Target, a carboxymuconolactone decarboxylase-like domain-containing protein from Burkholderiaceae: MQAALSRTLDARTRERIALAVSEVNGCQYCISAHTYLGHYFLKLIPEEMTLNRAGRSLDPEAEAAVKFARSVSISRGRVETAELSNVRASGYSDAQIVEIIALCAEVFLTNLLANVFEIKPDFLKM

Starting design, a 66-residue minibinder: DDEEKRRKALFFYFFFSRIYARMSDDDDEDDKKLKKFAEKAIEYAEAVLNGEETGMSLKDIFFEVV

Modelled complex:
Amino acid sequence: MQAALSRTLDARTRERIALAVSEVNGCQYCISAHTYLGHYFLKLIPEEMTLNRAGRSLDPEAEAAVKFARSVSISRGRVETAELSNVRASGYSDAQIVEIIALCAEVFLTNLLANVFEIKPDFLKM
Amino acid sequence: DDEEKRRKALFFYFFFSRIYARMSDDDDEDDKKLKKFAEKAIEYAEAVLNGEETGMSLKDIFFEVV
């Protein structure tokens, strides 16, 4: 019972989603920041992260989440029924699907902030 | 310029606060390093906003934690 209440997306998949959503929203600073975080802390290789920005992944389970997150972000939640069925079929619980959706919104907030304030893609130059 | 630095610090504060808030204590060792960096980035941003000495650059903090 505790596992159902406490199971969250792993950090790698959260970063994969952040890259996909940031690409949709055109936030170059956020793409740069998440690329650095993903590579240096989470061991995502450049090929993987390039795929993540396109809504893909080398990891099939993660790909379902990333593809769904991209679709949610593009459509602003107006996804097709089949898309929701696909992410469920890939093994994500409804709680995890809610978490993916929440992450899309949260990443969008930081994408908007960075774009409005014109934060330059020089992540570590502070 | 100081306005740009302050705006960037505010953005960093929000950005890393969201990363930190969504992290689990049960993550593996690499995930824990990301959590640690997020904490330090928040502290760095707070120091900038308060006009305090940061000691290390954000770049130095990043590569120290990695």
């Amino acid at each position: 019972m505790q596992a159902a209440l406490s199971r969250t997306l792993d950090a790698r998949t959260r970063e994969r989603i952040a890259l996909a959503v940031s690409e949709v929203n055109g936030c170059q600073y956020c793409i740069s920041a998440h690329t650095y975080l993903g590579h240096y802390f989470l061991k995502l290789i450049p090929e993987e992260m390039t795929l993540n920005r396109a809504g893909r992944s080398l990891d099939p389970e993660a790909e379902a989440a990333v593809k769904f997150a991209r679709s949610v972000s593009i459509s602003r939640g107006r996804v097709e029924t089949a898309e929701l069925s696909n992410v469920r079929a890939s093994g994500y619980s409804d709680a995890q699907i809610v978490e993916i959706i929440a992450l899309c919104a949260e990443v969008f907030l930081t994408n908007l902030l960075a774009n409005v304030f014109e934060i330059k893609p020089d992540f570590l130059k502070m | 310029d100081d306005e740009e630095k302050r705006r960037k610090a505010l953005f960093f504060y929000f950005f890393f606060s969201r990363i930190y808030a969504r992290m689990s204590d049960d993550d593996d060792e690499d995930d824990k390093k990301l959590k640690k960096f997020a904490e330090k980035a928040i502290e760095y941003a707070e120091a900038v906003l308060n006009g305090e000495e940061t000691g290390m650059s954000l770049k130095d903090i990043f590569f120290e934690v990695v």

The site is mostly helical. The target presents a hydrophobic surface that includes Tyr29, Leu37, Tyr40, Phe41, Leu113 and Phe117, a loop running through Ile119, Phe123, Leu124 and Met126, and charged residues such as Arg12, Arg14 and Glu106. The binder meets it with three helices. All structures and binding verdicts here are computed, not measured.

Round 1 makes F14V and R18L, and binding is predicted to improve. In the binder's first helix, the smaller Val14 still rests against target Leu113. Leu18 gives up arginine's salt bridge to target Glu106 but stays in contact with it, while binder Arg7 and Leu10 now reach target Phe117. Trimming two large side chains may let the helix seat better. Both mutations carry forward into the incumbent, the best design so far.

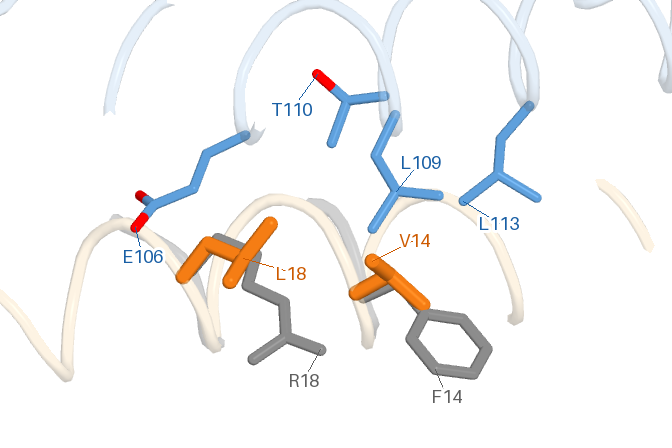
F14V and R18L near target Glu106, Leu109, Thr110 and Leu113, with old side chains in gray, new ones in orange and target residues in blue. In every panel, a dashed line is a polar contact in that particular model; the text counts only contacts that most of the models share.

Round 2 checks I19L and K59E in silico, and the pair looks like a wash. Binder position 19 only grazes target Glu15 and Leu37 with either side chain. In the third helix, Glu59 loses lysine's faint contact with target Leu124. Little is at stake at either position, and the incumbent stays.

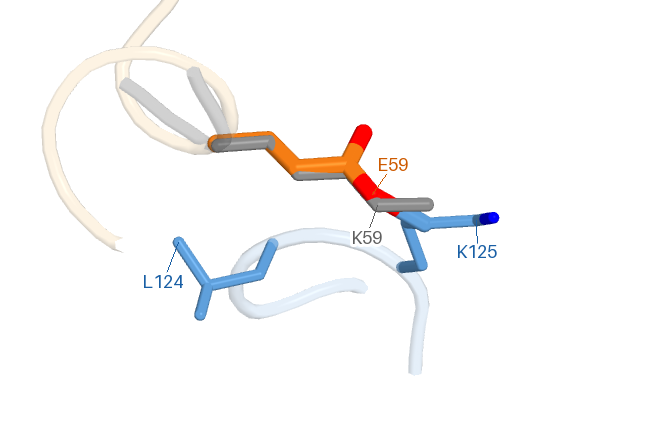
K59E beside target Leu124 and Lys125.

With K33A and V48I in round 3, predicted affinity holds. Ala33, in the binder's second helix, still meets target Phe41, suggesting that lysine's long chain is dispensable there. Position 48 has no steady target contact before or after. Neither mutation is kept.

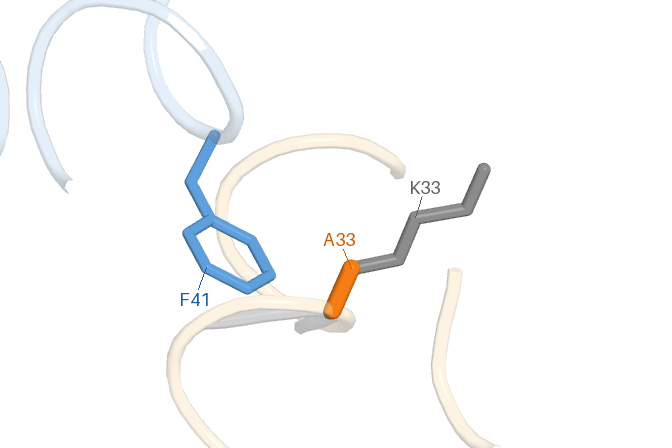
K33A next to target Phe41.

Making V14I and R22M in round 4 would probably compromise binding. Binder Ile14 touches target Leu113 as valine does. Binder Arg22, late in the first helix, forms salt bridges with target Glu99 and Glu106. Methionine retains contact with target Leu103 and makes a backbone hydrogen bond to target Arg14, but cannot pair with the acids. That loss is a plausible cause, although the extra bulk at 14 may contribute. The incumbent stands.

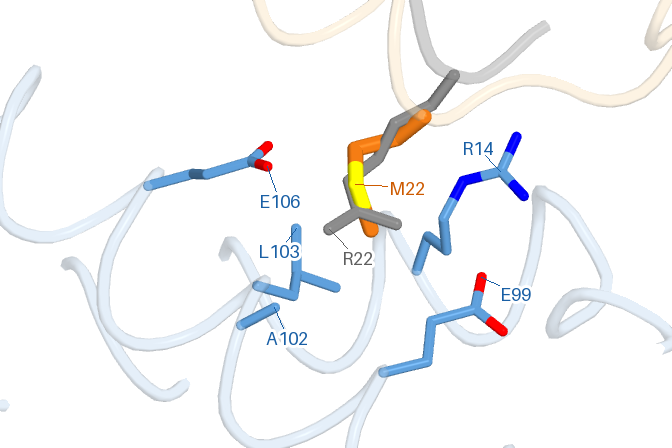
R22M among target Arg14, Glu99, Leu103 and Glu106.

Round 5 models F15T and Y44Q, which look like a major downgrade. Binder Phe15 lies across target Ala33, His34, Leu37 and Thr110, whereas the short threonine only brushes Thr110. In the second helix, Gln44 keeps tyrosine's contact with target Met126. The missing phenyl ring is the most visible change, but the pairing does not isolate it. Both are discarded.

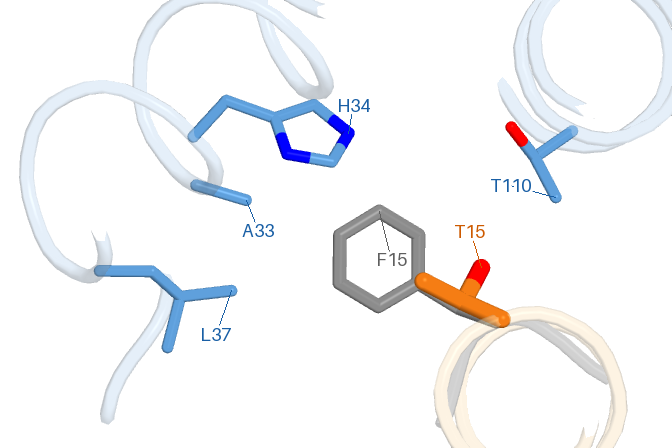
F15T facing target Ala33, His34, Leu37 and Thr110.

After F12I and F15N in round 6, computed affinity is about the same. Binder Ile12 only skims target Tyr29, where phenylalanine engages Tyr29, Phe123 and Met126, and Asn15 hardly reaches target His34 and Thr110. The contacts do not explain why so much lost packing is tolerated. They do caution against blaming the previous drop on the loss of Phe15 alone. The incumbent is unchanged.

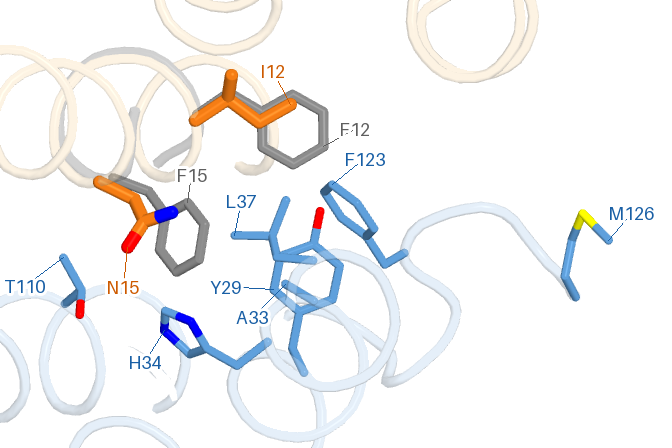
F12I and F15N near target Tyr29, His34, Thr110, Phe123 and Met126.

Round 7 introduces L58F and V65T, and binding would probably benefit. In the binder's third helix, Leu58 has only glancing contact with target Leu124 and Met126. Phenylalanine settles against both and adds Phe123, while neighboring binder Phe62 and Phe63 also gain contacts with this loop. Thr65 meets target Phe41 as valine does. A broad ring filling space against a hydrophobic loop is the likelier source of the gain, and both mutations join the incumbent.

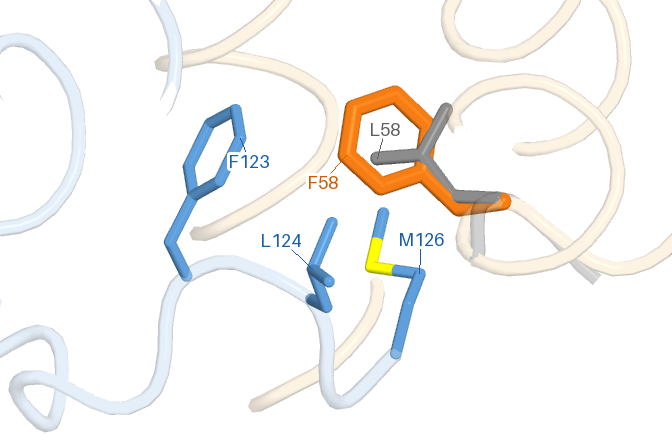
L58F against target Phe123, Leu124 and Met126.

Modelled in round 8, F11V and R22L look like a step down. Binder Val11 keeps target Leu113 and Ala114 and picks up Ile119, but loses phenylalanine's reach to Tyr29, Cys30 and Thr110. Binder Leu22 forfeits the salt bridges to target Glu99 and Glu106 and makes only weak contact in their place. Either loss could be responsible, and neither mutation is retained.

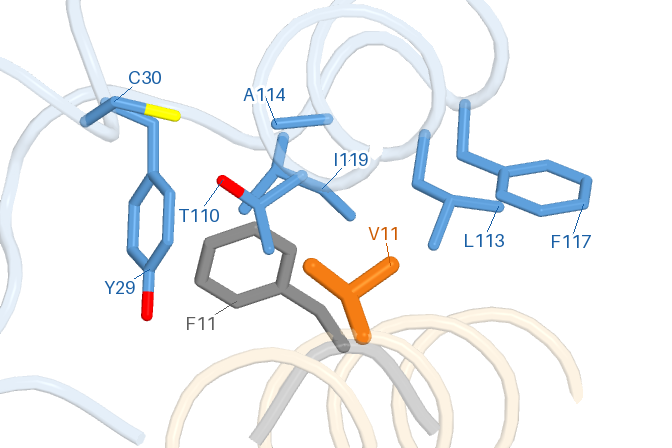
F11V among target Tyr29, Cys30, Thr110, Leu113, Ala114 and Ile119.

As a result of R7Q, F11L and F63W in round 9, predicted affinity increases. Binder Gln7 stays against target Phe117, though without arginine's hydrogen bond to its backbone. Leu11 trades target Cys30 and Leu113 for Ile119 and, unlike valine, still reaches Tyr29 and Thr110, which suggests that length matters more than aromaticity here. In the third helix, Trp63 holds target Tyr40 and Leu124 with a larger ring than before. The credit cannot be divided, and all three carry forward.

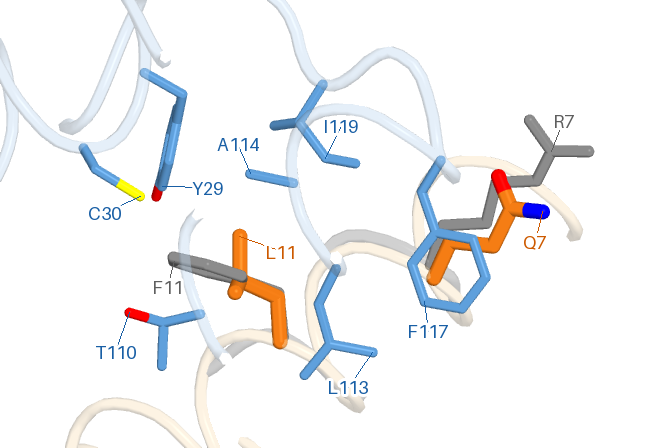
R7Q and F11L near target Tyr29, Thr110, Ala114, Phe117 and Ile119.

If round 10's K8S and V66Q were adopted, binding would probably suffer. Binder Lys8 stretches from the first helix along target Ile119 and Met126 and hydrogen-bonds to the backbone of target Lys125. Serine keeps only the Met126 contact, apparently being too short for the rest. At the binder's C-terminus, Gln66 meets target Tyr40 and Phe41 as valine does, though with a more polar side chain. The incumbent remains.

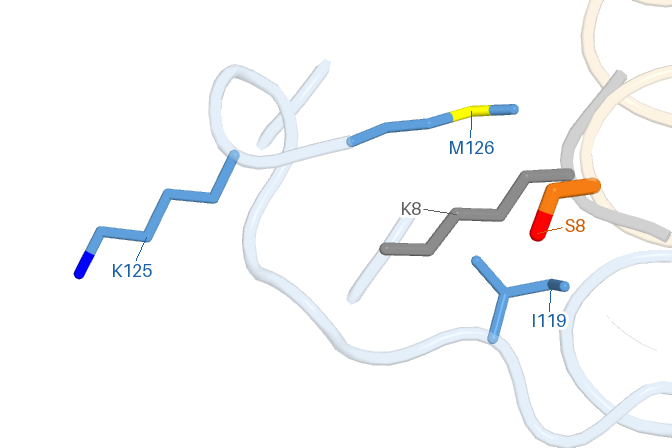
K8S beside target Ile119, Lys125 and Met126.

Round 11 checks K8R, A9G and L10K computationally, and the set looks like a downgrade. Binder Arg8 preserves the charge and the packing on target Ile119 and Met126, yet it too loses the bond to target Lys125. Gly9 drops a faint Met126 contact and may loosen the helix, while Lys10 puts a charged side chain in leucine's place against target Phe117. The shared loss points tentatively to lysine's hydrogen bond. None is kept.

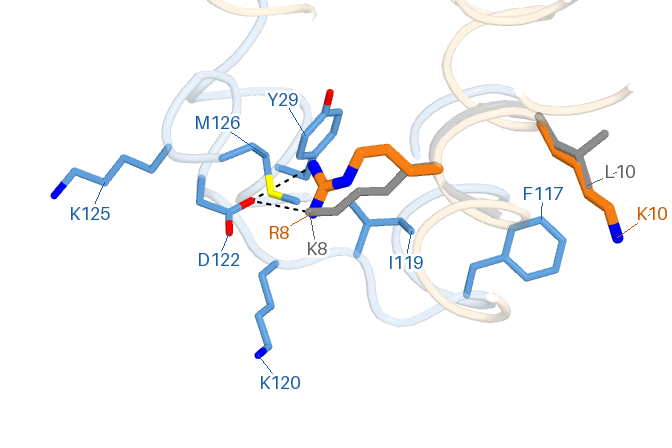
K8R and L10K near target Phe117, Ile119, Asp122, Lys125 and Met126.

With F16Y, F37Y and K59R in round 12, computed affinity decreases. Binder Phe16 and Phe37, on the first and second helices, both touch target Leu37 and Phe123. As tyrosines they keep Leu37 but lose Phe123. Arg59 contacts target Leu124 as lysine does, although binder Phe58 slips off that residue. The added hydroxyls may fit poorly in this nonpolar cluster, and the incumbent stays.

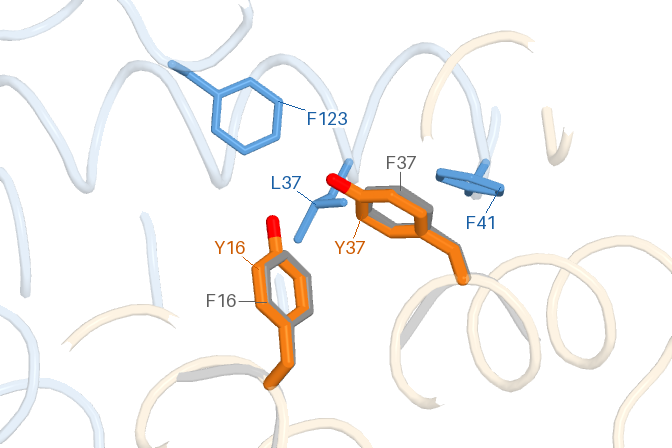
F16Y and F37Y around target Leu37, Phe41 and Phe123.

Round 13 makes D31R and L34W in the second helix, and binding would probably be badly compromised. Binder Asp31 grazes target Ala11 and Leu42, while arginine finds no steady partner and brings positive charge near target Arg12. Binder Trp34 keeps target Phe41 but exchanges leucine's Leu42 contact for Leu37. Repulsion, crowding or both could underlie the drop. The pair is set aside.

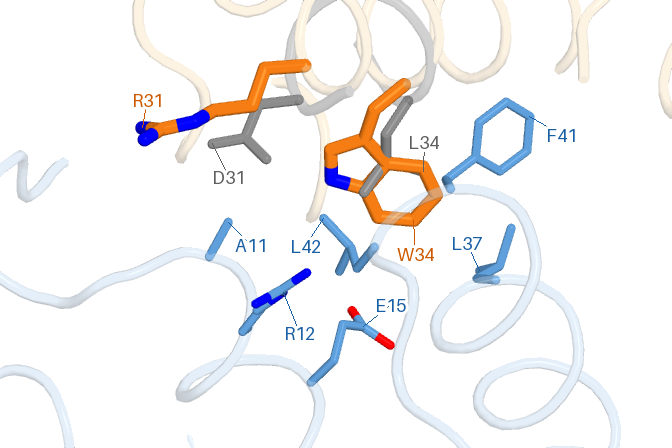
D31R and L34W near target Ala11, Arg12, Leu37, Phe41 and Leu42.

Tested in silico in round 14, F12I and D31A look like an upgrade. Binder Ile12 keeps target Met126 and lets go of Tyr29, and Ala31 brushes target Ala11 and Leu42 just as aspartate does. Binder Arg22 gains a backbone hydrogen bond to target Arg14. These shifts do not clearly explain the gain, though alanine generally suits a helix better than aspartate. F12I has only appeared with a partner, so its own share is unknown. Both enter the incumbent.

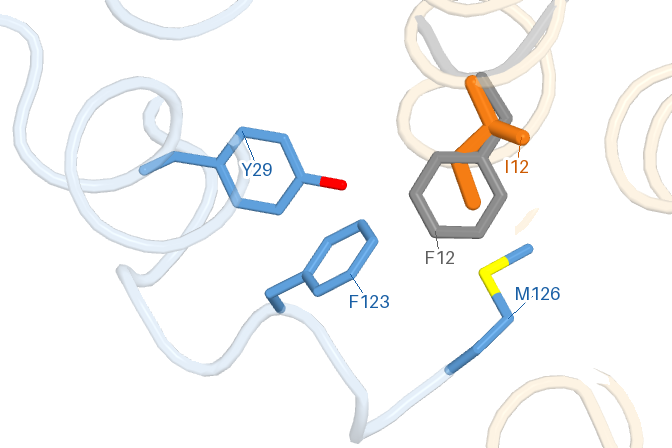
F12I near target Tyr29, Phe123 and Met126.

Following R22D and M23L in round 15, predicted affinity holds. Binder Asp22 replaces the salt bridge to target Glu106 with one to target Arg14, at the price of sitting near Glu106's like charge. Leu23, in the following loop, is as marginal as methionine. With both charges on offer here, either sign can apparently find a partner, which methionine and leucine at 22 cannot. The incumbent is retained.

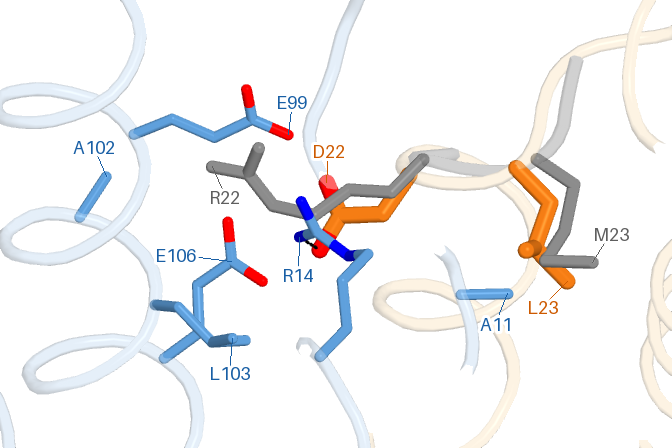
R22D and M23L near target Ala11, Arg14, Glu99 and Glu106.

Round 16's K5R and D27E would probably leave binding untouched. Binder position 5 only skims target Met126 either way. In the binder's loop, the longer Glu27 turns a faint contact with target Arg14 into a salt bridge, but binder Arg22 loses its backbone bond to that residue. The two changes may offset each other, and neither mutation carries forward.

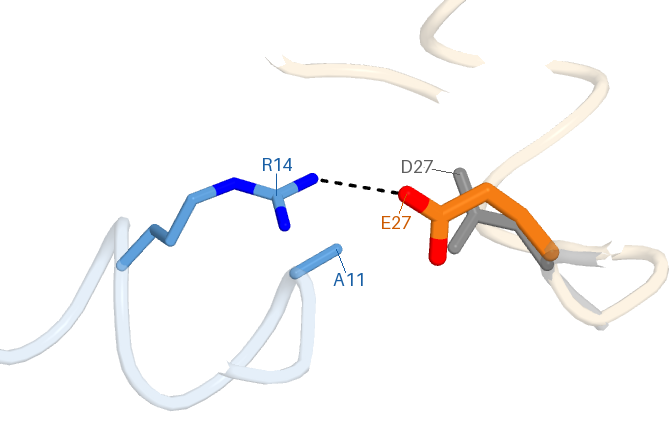
D27E beside target Ala11 and Arg14.

Round 17 models R22Y and F62H, and they look like a severe downgrade. Binder Tyr22 hydrogen-bonds to target Glu106 in place of the salt bridge and loses target Leu103. Binder Phe62 nests among target Tyr36, Tyr40, Phe41, Phe123 and Leu124, whereas the smaller, polar histidine only grazes Tyr36 and Leu124. Vacating this aromatic pocket plausibly compounds the loss of charge at 22. The incumbent stands.

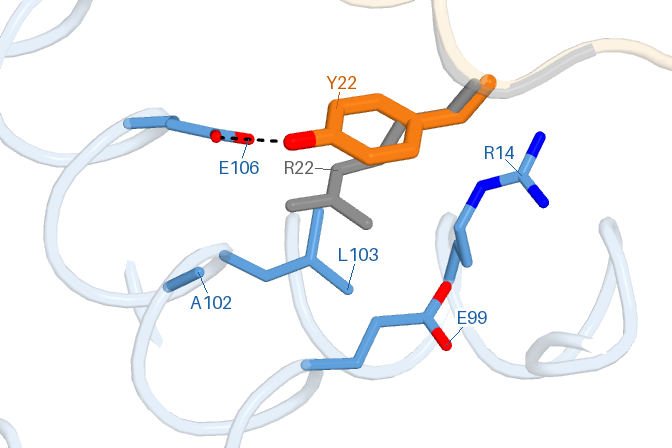
R22Y among target Arg14, Glu99, Leu103 and Glu106.

With Q7N and K59E in round 18, modelled affinity is essentially unchanged. Binder Asn7 still meets target Phe117, and Glu59 touches target Leu124 as lysine does. Neither the amide's length nor the charge at 59 appears decisive, and the incumbent stays.

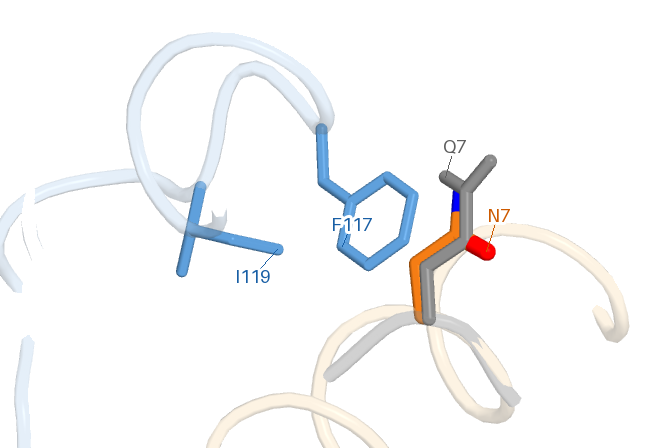
Q7N near target Phe117 and Ile119.

The best design overall is the round 14 incumbent, carrying R7Q, F11L, F12I, F14V, R18L, D31A, L58F, F63W and V65T. It is predicted to bind far better than the start, with a confidently modelled interface.

Final design: DDEEKRQKALLIYVFFSLIYARMSDDDDEDAKKLKKFAEKAIEYAEAVLNGEETGMSFKDIFWETV

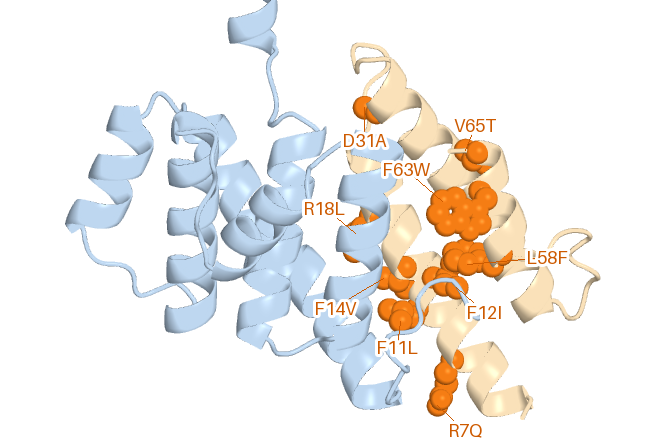
The whole final complex, with the target in pale blue, the binder in pale orange and side chains that differ from the start as orange spheres.

The predictions favor a largely hydrophobic interface, with the caveat that every mutation was assessed alongside others. Large aromatics at binder positions 58, 62 and 63 cover target Tyr36, Tyr40, Phe41 and the Phe123 to Met126 loop. Phenylalanines at 16 and 37 and leucine at 34 complete the cluster around target Leu37 and Phe41. Along the first helix, aliphatic side chains do well: Leu11 reaching target Tyr29 and Thr110, Ile12 at Met126, Val14 at Leu113 and Leu18 at Glu106. Binder Phe15 packs broadly, though the evidence that it is required is mixed.

Among polar positions, the models favor binder Lys8 for its hold on the target loop's backbone, and a charged residue at 22 between target Arg14 and Glu106. Binder Asp28 and Asp30 pair with target Arg12, although neither was varied. The changes to avoid, on these predictions, are an uncharged residue at 22, replacement of Lys8, a short side chain at 11, hydroxyls at 16 and 37, histidine at 62, and arginine at 31 together with tryptophan at 34.